# Substitutions in a nanobody directed at HypA

The target is the hydrogenase nickel incorporation protein HypA from Actinomycetota.

Target sequence: MHEAHTASDLVRTAGVVALDEGAERVVSLTVRVGSLSHIDPESLRHQIEWHAKGTVVEGARVEVETGPPFSVDEPDRHASEVVLVSVDVGS

Starting nanobody, numbered sequentially along the chain: QVQLVESGGGLVRPGGSLRLSCAASGSILSFNALGWYRQAPGKQRELVARITSGGRTNYADSVKGRFTISRDNAKNAVYLQMNSLKPEDTAVYYCNALKRGETSTYYWGQGTQVTVSS

Every structure and every verdict on binding here comes from computation rather than measurement.

## Thr105→Val

What does Thr105→Val do to the binder's predicted affinity for the target? It lowers it sharply, so the starting design remains the current lead.

Thr105, in the binder's CDR3 loop, rests against the target's Asp88 and hydrogen-bonds to it. Valine has nearly the same shape but replaces the hydroxyl with a methyl group, and this candidate cannot be placed reliably on the target. That suggests the hydrogen bond matters more than the shape alone.

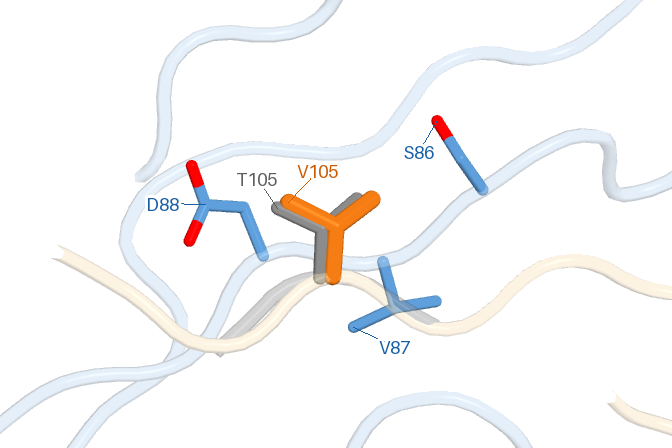
Thr105→Val, with the old side chain in gray, the new one in orange, and the target's Ser86, Val87 and Asp88 in blue. The close-ups each come from a single predicted structure, whose polar contacts are dashed; the discussion ignores those that don't recur across predictions.

## Thr105→Asn

Suppose someone swaps in Thr105→Asn. Would that be an upgrade for modelled binding? No, a large downgrade.

Asparagine can donate hydrogen bonds, yet no dependable complex emerges. Its polar group sits farther from the backbone than threonine's hydroxyl, so the bond to the target's Asp88 probably needs the right reach as well as polarity.

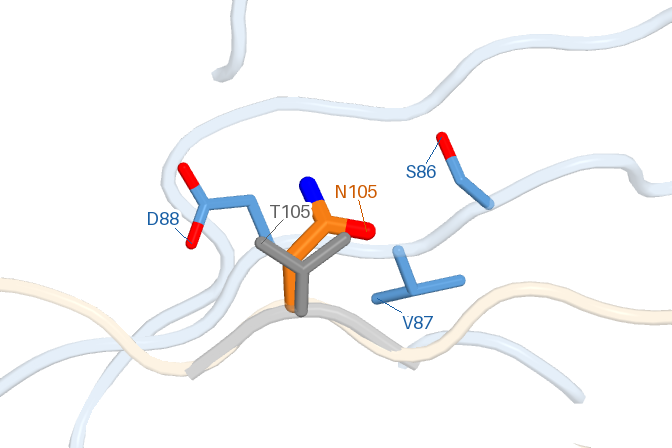
Thr105→Asn beside the target's Ser86, Val87 and Asp88.

## Leu98→Lys and Ser104→Lys

Do Leu98→Lys and Ser104→Lys weaken the predicted interaction? Yes, severely.

In the current lead's CDR3, Leu98 grazes the target's Glu21, and Ser104 pairs backbone to backbone with the target's Val89. A lysine near a glutamate looks attractive, and a backbone bond needs no particular side chain, but the candidate's placement becomes uncertain. The contacts do not explain the loss or single out either substitution.

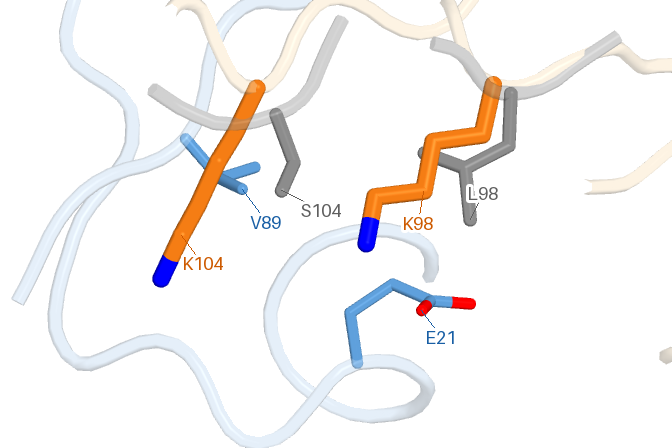
Leu98→Lys and Ser104→Lys with the target's Glu21 and Val89.

## Asn58→Thr

Is the Asn58→Thr candidate expected to be a stronger binder? No, it should bind about as well, and the substitution is not kept.

Position 58 lies in the binder's CDR2, where neither asparagine nor threonine makes lasting contact with the target. Exchanging small polar residues there plausibly leaves the interface undisturbed.

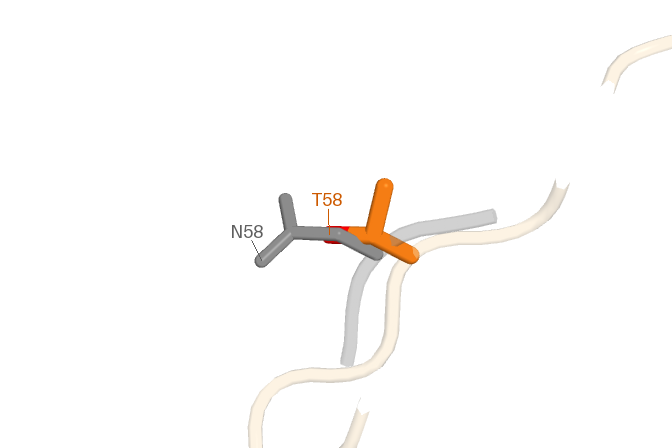
Asn58→Thr, with no target residue near enough to draw.

## Thr103→Ala and Tyr107→Glu

In computed binding, is Thr103→Ala with Tyr107→Glu an improvement or a regression over the current lead? A major regression.

The binder's Thr103, in CDR3, only brushes the target's Val27, Asp88 and Val89, while its Tyr107 lies against the target's Ser86. After the substitutions there is no trustworthy bound arrangement. Glutamate removes an aromatic surface and brings negative charge toward a target strand that already carries Asp88. This may be the cost, although the alanine could contribute.

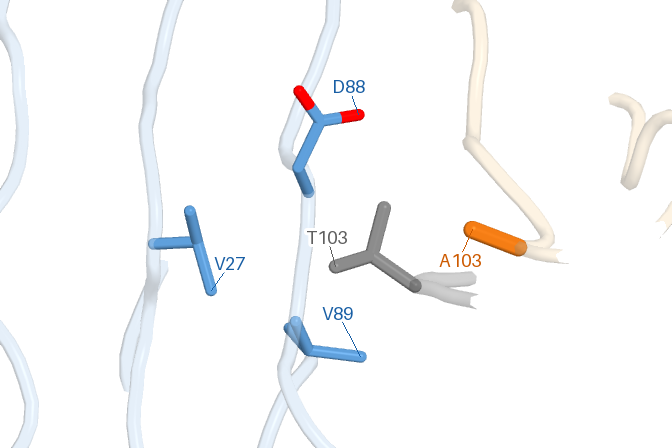
Thr103→Ala, overlaid on the earlier design's pose, with the target's Val27, Asp88 and Val89.

## Thr103→Asp and Ser104→Tyr

Could you say whether Thr103→Asp with Ser104→Tyr improves predicted affinity? No, it drops steeply.

Aspartate puts a negative charge where threonine skims the target's Asp88, inviting repulsion. Tyrosine adds bulk where the binder's backbone bonds to the target's Val89. Either could explain why the candidate finds no convincing position on the target.

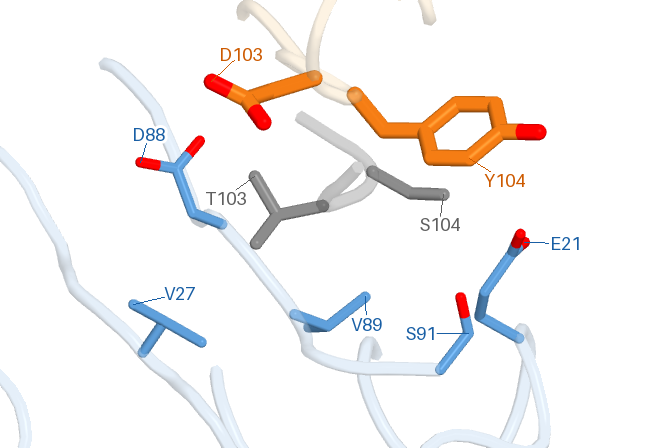
Thr103→Asp and Ser104→Tyr, overlaid on the earlier pose, near the target's Glu21, Val27, Asp88 and Val89.

## Thr105→Tyr and Tyr107→Gln

What do Thr105→Tyr and Tyr107→Gln do to modelled affinity? They lower it greatly.

The short hydroxyl side chain that bonds to the target's Asp88 becomes a long aromatic one, and the ring against the target's Ser86 becomes a flexible amide. No reliable complex results. The single substitutions at binder position 105 suggest that losing threonine could suffice, leaving glutamine's effect unknown.

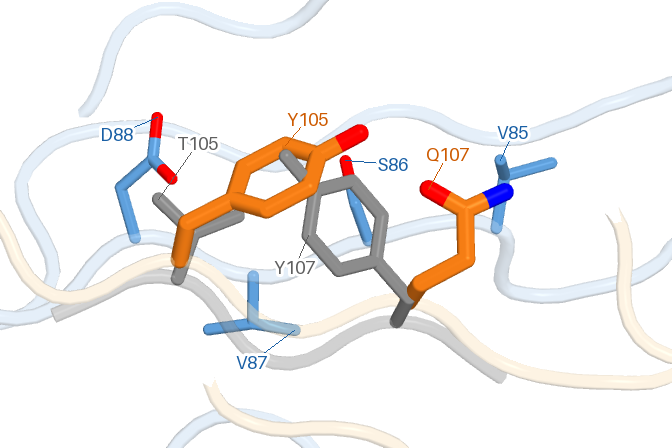
Thr105→Tyr and Tyr107→Gln, overlaid on the earlier pose, along the target's Val85 to Asp88.

## Arg50→His and Thr103→Arg

Suppose Arg50→His and Thr103→Arg go in together. Is that an upgrade for predicted binding? No, a heavy downgrade.

The binder's Arg50, in CDR2, sits just within reach of the target's Glu21, and histidine is shorter and mostly uncharged. Arginine at binder position 103 could in principle turn a light touch on the target's Asp88 into a salt bridge, but the candidate's structure is too uncertain to show one. Losing positive charge near Glu21 is a possible cause, which this pair cannot isolate.

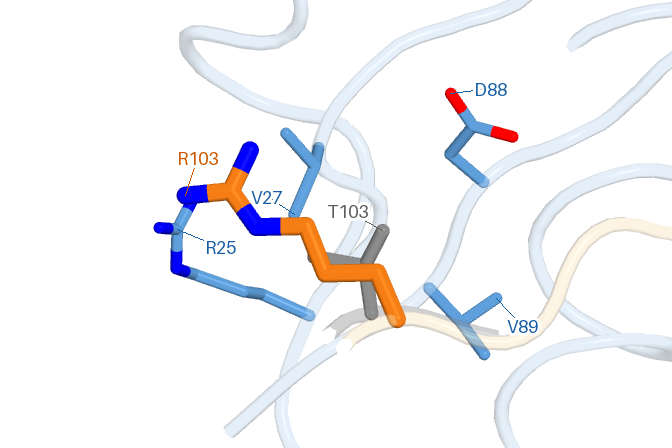
Thr103→Arg among the target's Arg25, Val27, Asp88 and Val89.

## Arg50→Phe and Leu98→Ile

Do Arg50→Phe and Leu98→Ile weaken the computed interaction? Yes, by a wide margin.

Both original binder residues lie at the fringe of the target's Glu21. Phenylalanine offers that carboxylate no countercharge, and isoleucine moves a branch closer to the backbone. The binder no longer settles clearly on the target, hinting that at least one of these positions matters more than its faint contact implies.

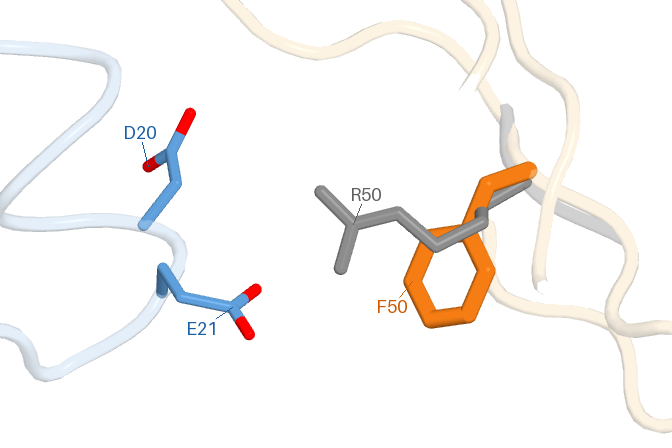
Arg50→Phe, overlaid on the earlier pose, near the target's Asp20 and Glu21.

## Leu98→Phe and Thr105→Asn

Is Leu98→Phe with Thr105→Asn an improvement or a regression in expected binding? A large regression.

Phenylalanine enlarges a side chain bordering the target's Glu21, while asparagine replaces the hydroxyl partner of the target's Asp88. The binding mode is unresolved, as it is with Thr105→Asn alone. All that follows about phenylalanine is that it provides no rescue.

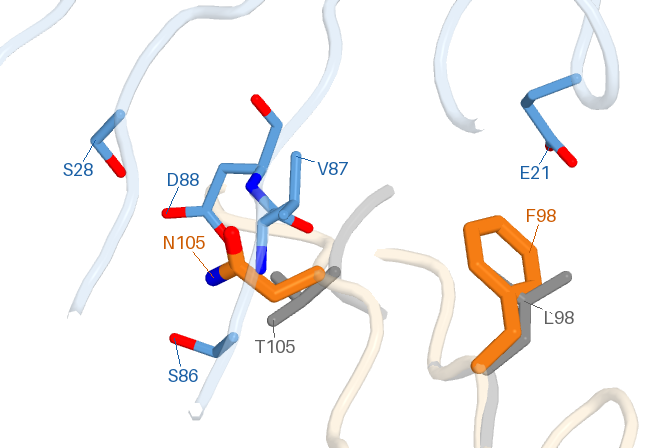
Leu98→Phe and Thr105→Asn, overlaid on the earlier pose, with the target's Glu21, Ser86, Val87 and Asp88.

## Arg50→Tyr and Thr103→Ile

Can you tell whether Arg50→Tyr with Thr103→Ile improves modelled affinity? No, it falls a long way.

Tyrosine removes the positive charge near the target's Glu21, and isoleucine adds hydrocarbon beside the target's Val27, Asp88 and Val89. The new contacts cannot be read with confidence. Every candidate so far that lacks the binder's Arg50 fares badly, which casts suspicion on that loss, though it always comes with another substitution.

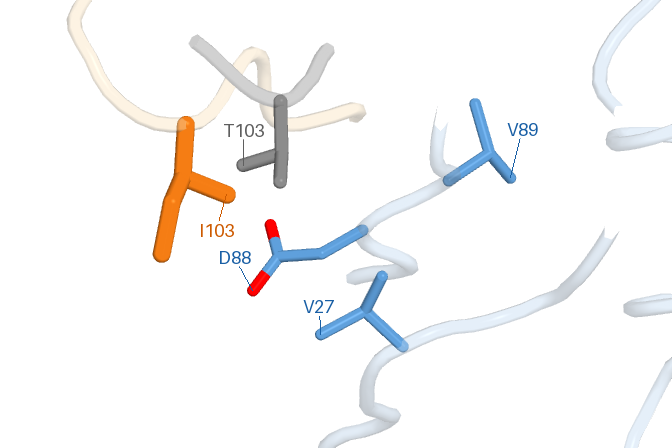
Thr103→Ile, overlaid on the earlier pose, beside the target's Val27, Asp88 and Val89.

## Leu98→Phe and Arg100→Asp

What do Leu98→Phe and Arg100→Asp do to predicted affinity? They reduce it drastically.

The binder's Arg100, in CDR3, forms a salt bridge with the target's Glu21. Aspartate reverses that charge, and phenylalanine adds bulk near the same glutamate. Turning attraction into repulsion is a likely reason that no credible complex forms, but the two effects are not separated.

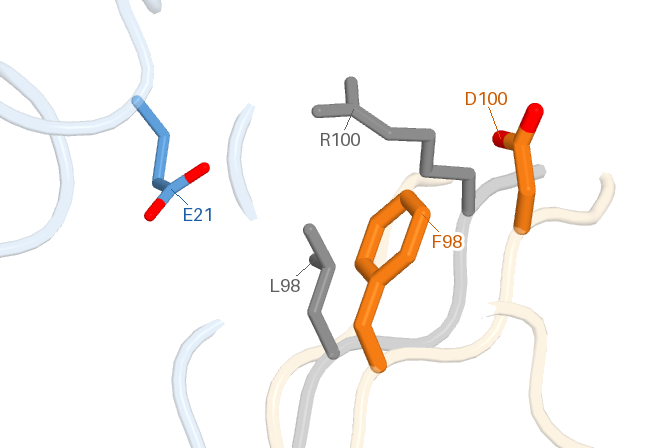
Leu98→Phe and Arg100→Asp around the target's Glu21.

## Thr105→Glu

Suppose the binder takes Thr105→Glu. Would computed binding get an upgrade? No, a severe downgrade.

A hydroxyl that can donate a hydrogen bond to the target's Asp88 gives way to a longer, negatively charged side chain, and the binder's position becomes doubtful. Repulsion may contribute, but neutral valine and asparagine also lose here, so the missing hydroxyl is the simplest shared explanation.

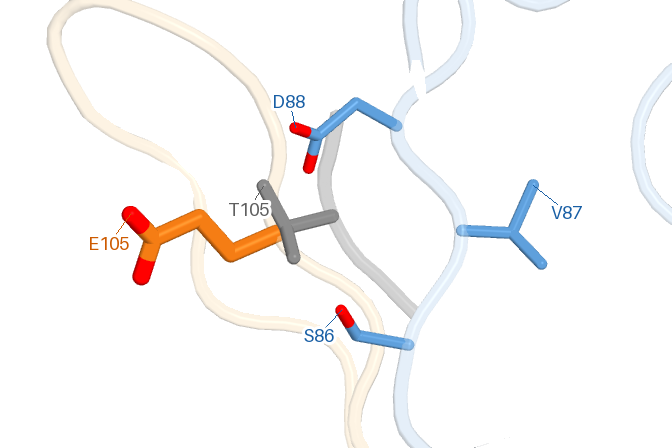
Thr105→Glu, overlaid on the earlier pose, by the target's Ser86, Val87 and Asp88.

## Tyr106→Arg

Does Tyr106→Arg weaken the modelled interaction? Yes, plainly, though less than the earlier losses.

The binder's Tyr106, in CDR3, lies against the target's helix at Val17 and Glu21 and hydrogen-bonds to Glu21, while its backbone pairs with the target's Val87. Arginine offers a complementary charge, yet yields no well-defined complex. The site may prefer a ring to a long, flexible chain.

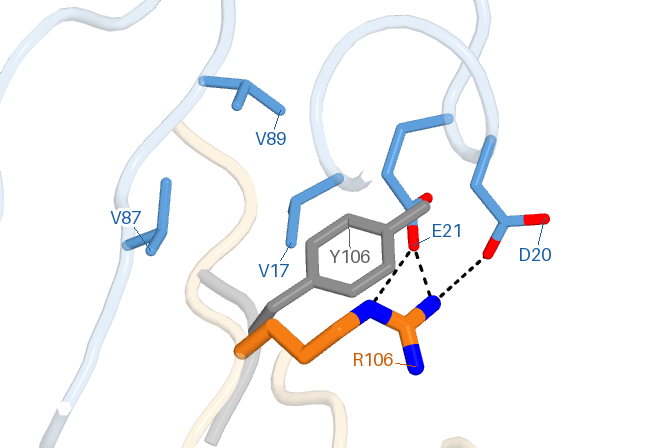
Tyr106→Arg with the target's Val17, Asp20, Glu21, Val87 and Val89.

## Tyr106→His

Is the Tyr106→His candidate predicted to be a stronger binder? Yes, much stronger, and it becomes the current lead.

Histidine preserves tyrosine's interactions with the target: contact with Val17 and Glu21, the hydrogen bond to Glu21 and the backbone pairing with Val87. In addition, the binder's Leu98 now nestles against Glu21. A smaller ring that still hydrogen-bonds may let neighbouring side chains fit more closely around that glutamate, although such similar contacts only partly explain so large a gain.

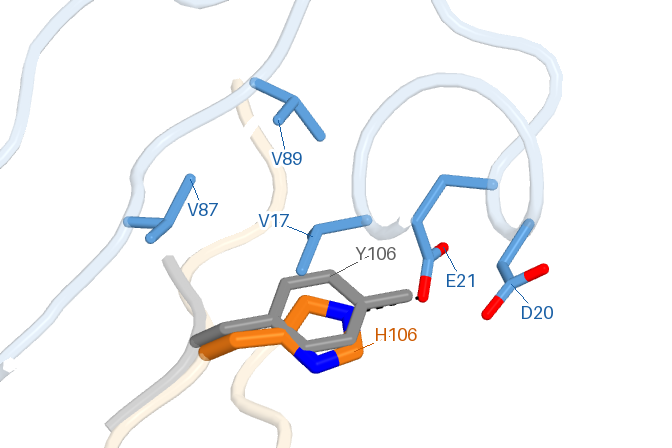
Tyr106→His with the target's Val17, Asp20, Glu21, Val87 and Val89.

## Thr105→Leu and Tyr107→Arg

In predicted binding, is Thr105→Leu with Tyr107→Arg an improvement or a regression over the current lead? A steep regression, and neither substitution is kept.

Leucine's side chain cannot hydrogen-bond to the target's Asp88, and arginine replaces the ring resting on the target's Ser86. Even with His106 present, the binder has no secure placement. The loss of its Thr105 could again be enough, so arginine's share is unclear.

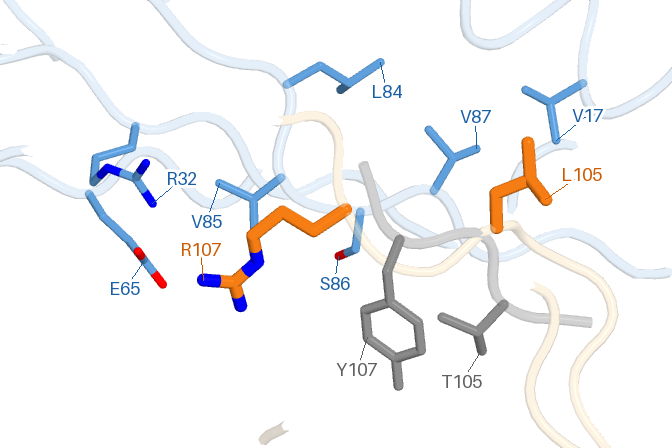
Thr105→Leu and Tyr107→Arg, overlaid on the earlier pose, with target residues including Arg32, Glu65 and Ser86.

## Ser30→Arg

Would you say that Ser30→Arg improves computed affinity? No, it holds steady, and the current lead stays as it is.

Neither residue at this position in the binder's CDR1 engages the target consistently. Elsewhere, the binder's Thr103 comes to rest against the target's Val89, but that contact brings no meaningful predicted benefit.

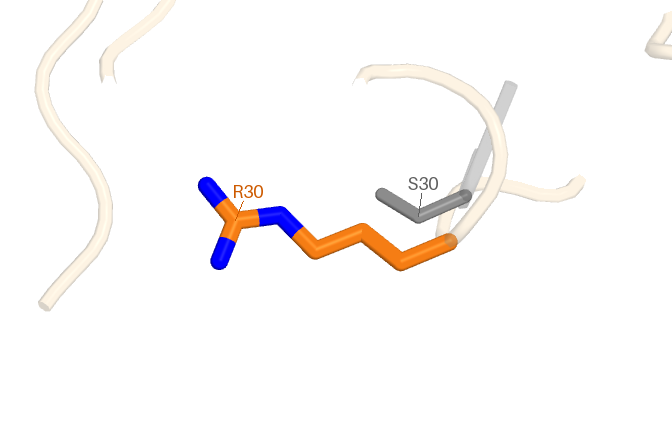
Ser30→Arg, with no target residue close enough to show.

## Thr103→Ile and Tyr107→Trp

What about Thr103→Ile with Tyr107→Trp: does predicted affinity improve? Yes, it improves, and this candidate becomes the current lead.

In the His106 design, the binder's Thr103 hydrogen-bonds to the target's Asp88. Isoleucine gives up that bond and leans against Asp88 instead. Tryptophan keeps tyrosine's contact with the target's Ser86, using a broader ring. Better surface coverage may explain the gain, but neither substitution can be credited alone. Thr103→Ile also appears in the earlier loss with Arg50→Tyr, which adds to the suspicion on binder position 50, though the designs differ elsewhere too.

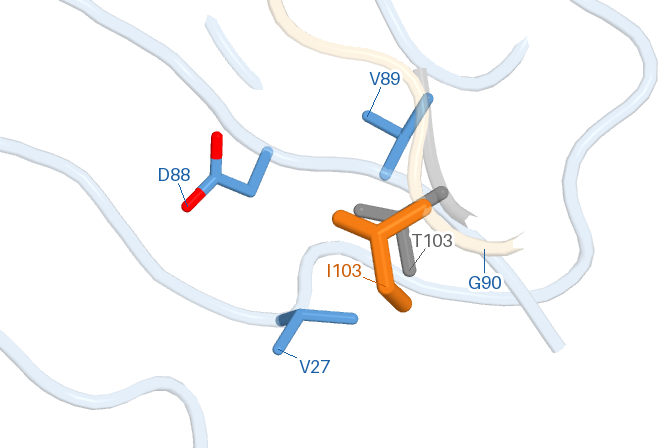
Thr103→Ile beside the target's Val27, Asp88, Val89 and Gly90.

## The resulting design

The best design overall carries Thr103→Ile, Tyr106→His and Tyr107→Trp. Its interface is modelled with confidence, and its predicted binding is far better than that of the starting nanobody.

Final sequence: QVQLVESGGGLVRPGGSLRLSCAASGSILSFNALGWYRQAPGKQRELVARITSGGRTNYADSVKGRFTISRDNAKNAVYLQMNSLKPEDTAVYYCNALKRGEISTHWWGQGTQVTVSS

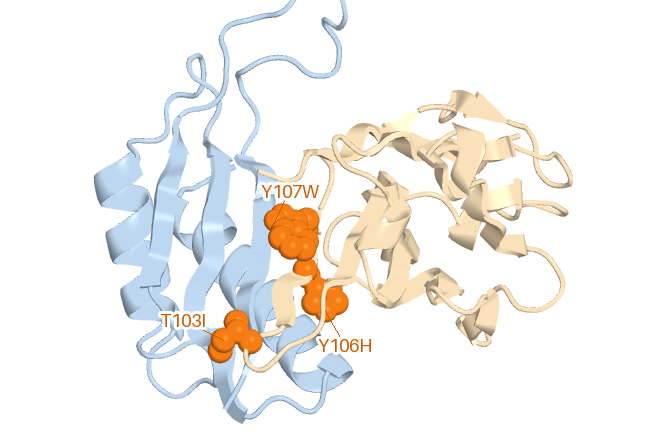
The whole final complex, with the target in pale blue, the binder in pale orange and the side chains that differ from the start as orange spheres.

## What this target wants from a binder

The predictions favor a binder that runs alongside the target's strand, with the backbones of binder residues Ser104, His106 and Trp108 bonded to the target's Val89, Val87 and Val85, respectively. Between them, binder position 105 has the clearest preference: threonine, whose short hydroxyl side chain suits the target's Asp88. An aromatic ring at binder position 107 appears to suit the target's Ser86, and tryptophan there is favored jointly with isoleucine at 103.

On the target's helix, Glu21 is the focus. The final binder surrounds it with salt bridges from Arg50 and Arg100, nonpolar contact from Leu98 and a hydrogen bond from His106. At position 106, the compact polar ring of histidine is favored over tyrosine, and both over arginine.

The binder's framework extends the interface, though none of these positions is varied. Its Trp108 covers the target's Val17 and Leu84, its Gln39, Gln44 and Arg45 meet the target's helix, and its Glu6 and Gln110 reach the target's Arg77 and Val83, respectively.

The predictions argue against replacing the binder's Thr105. Less certainly, since the evidence comes from paired substitutions, they also argue against removing its Arg50 or Arg100, altering Leu98, enlarging Ser104, or placing acidic side chains near the target's Glu21 and Asp88. The substitutions tried away from the interface, at binder positions 30 and 58, leave predicted binding about the same.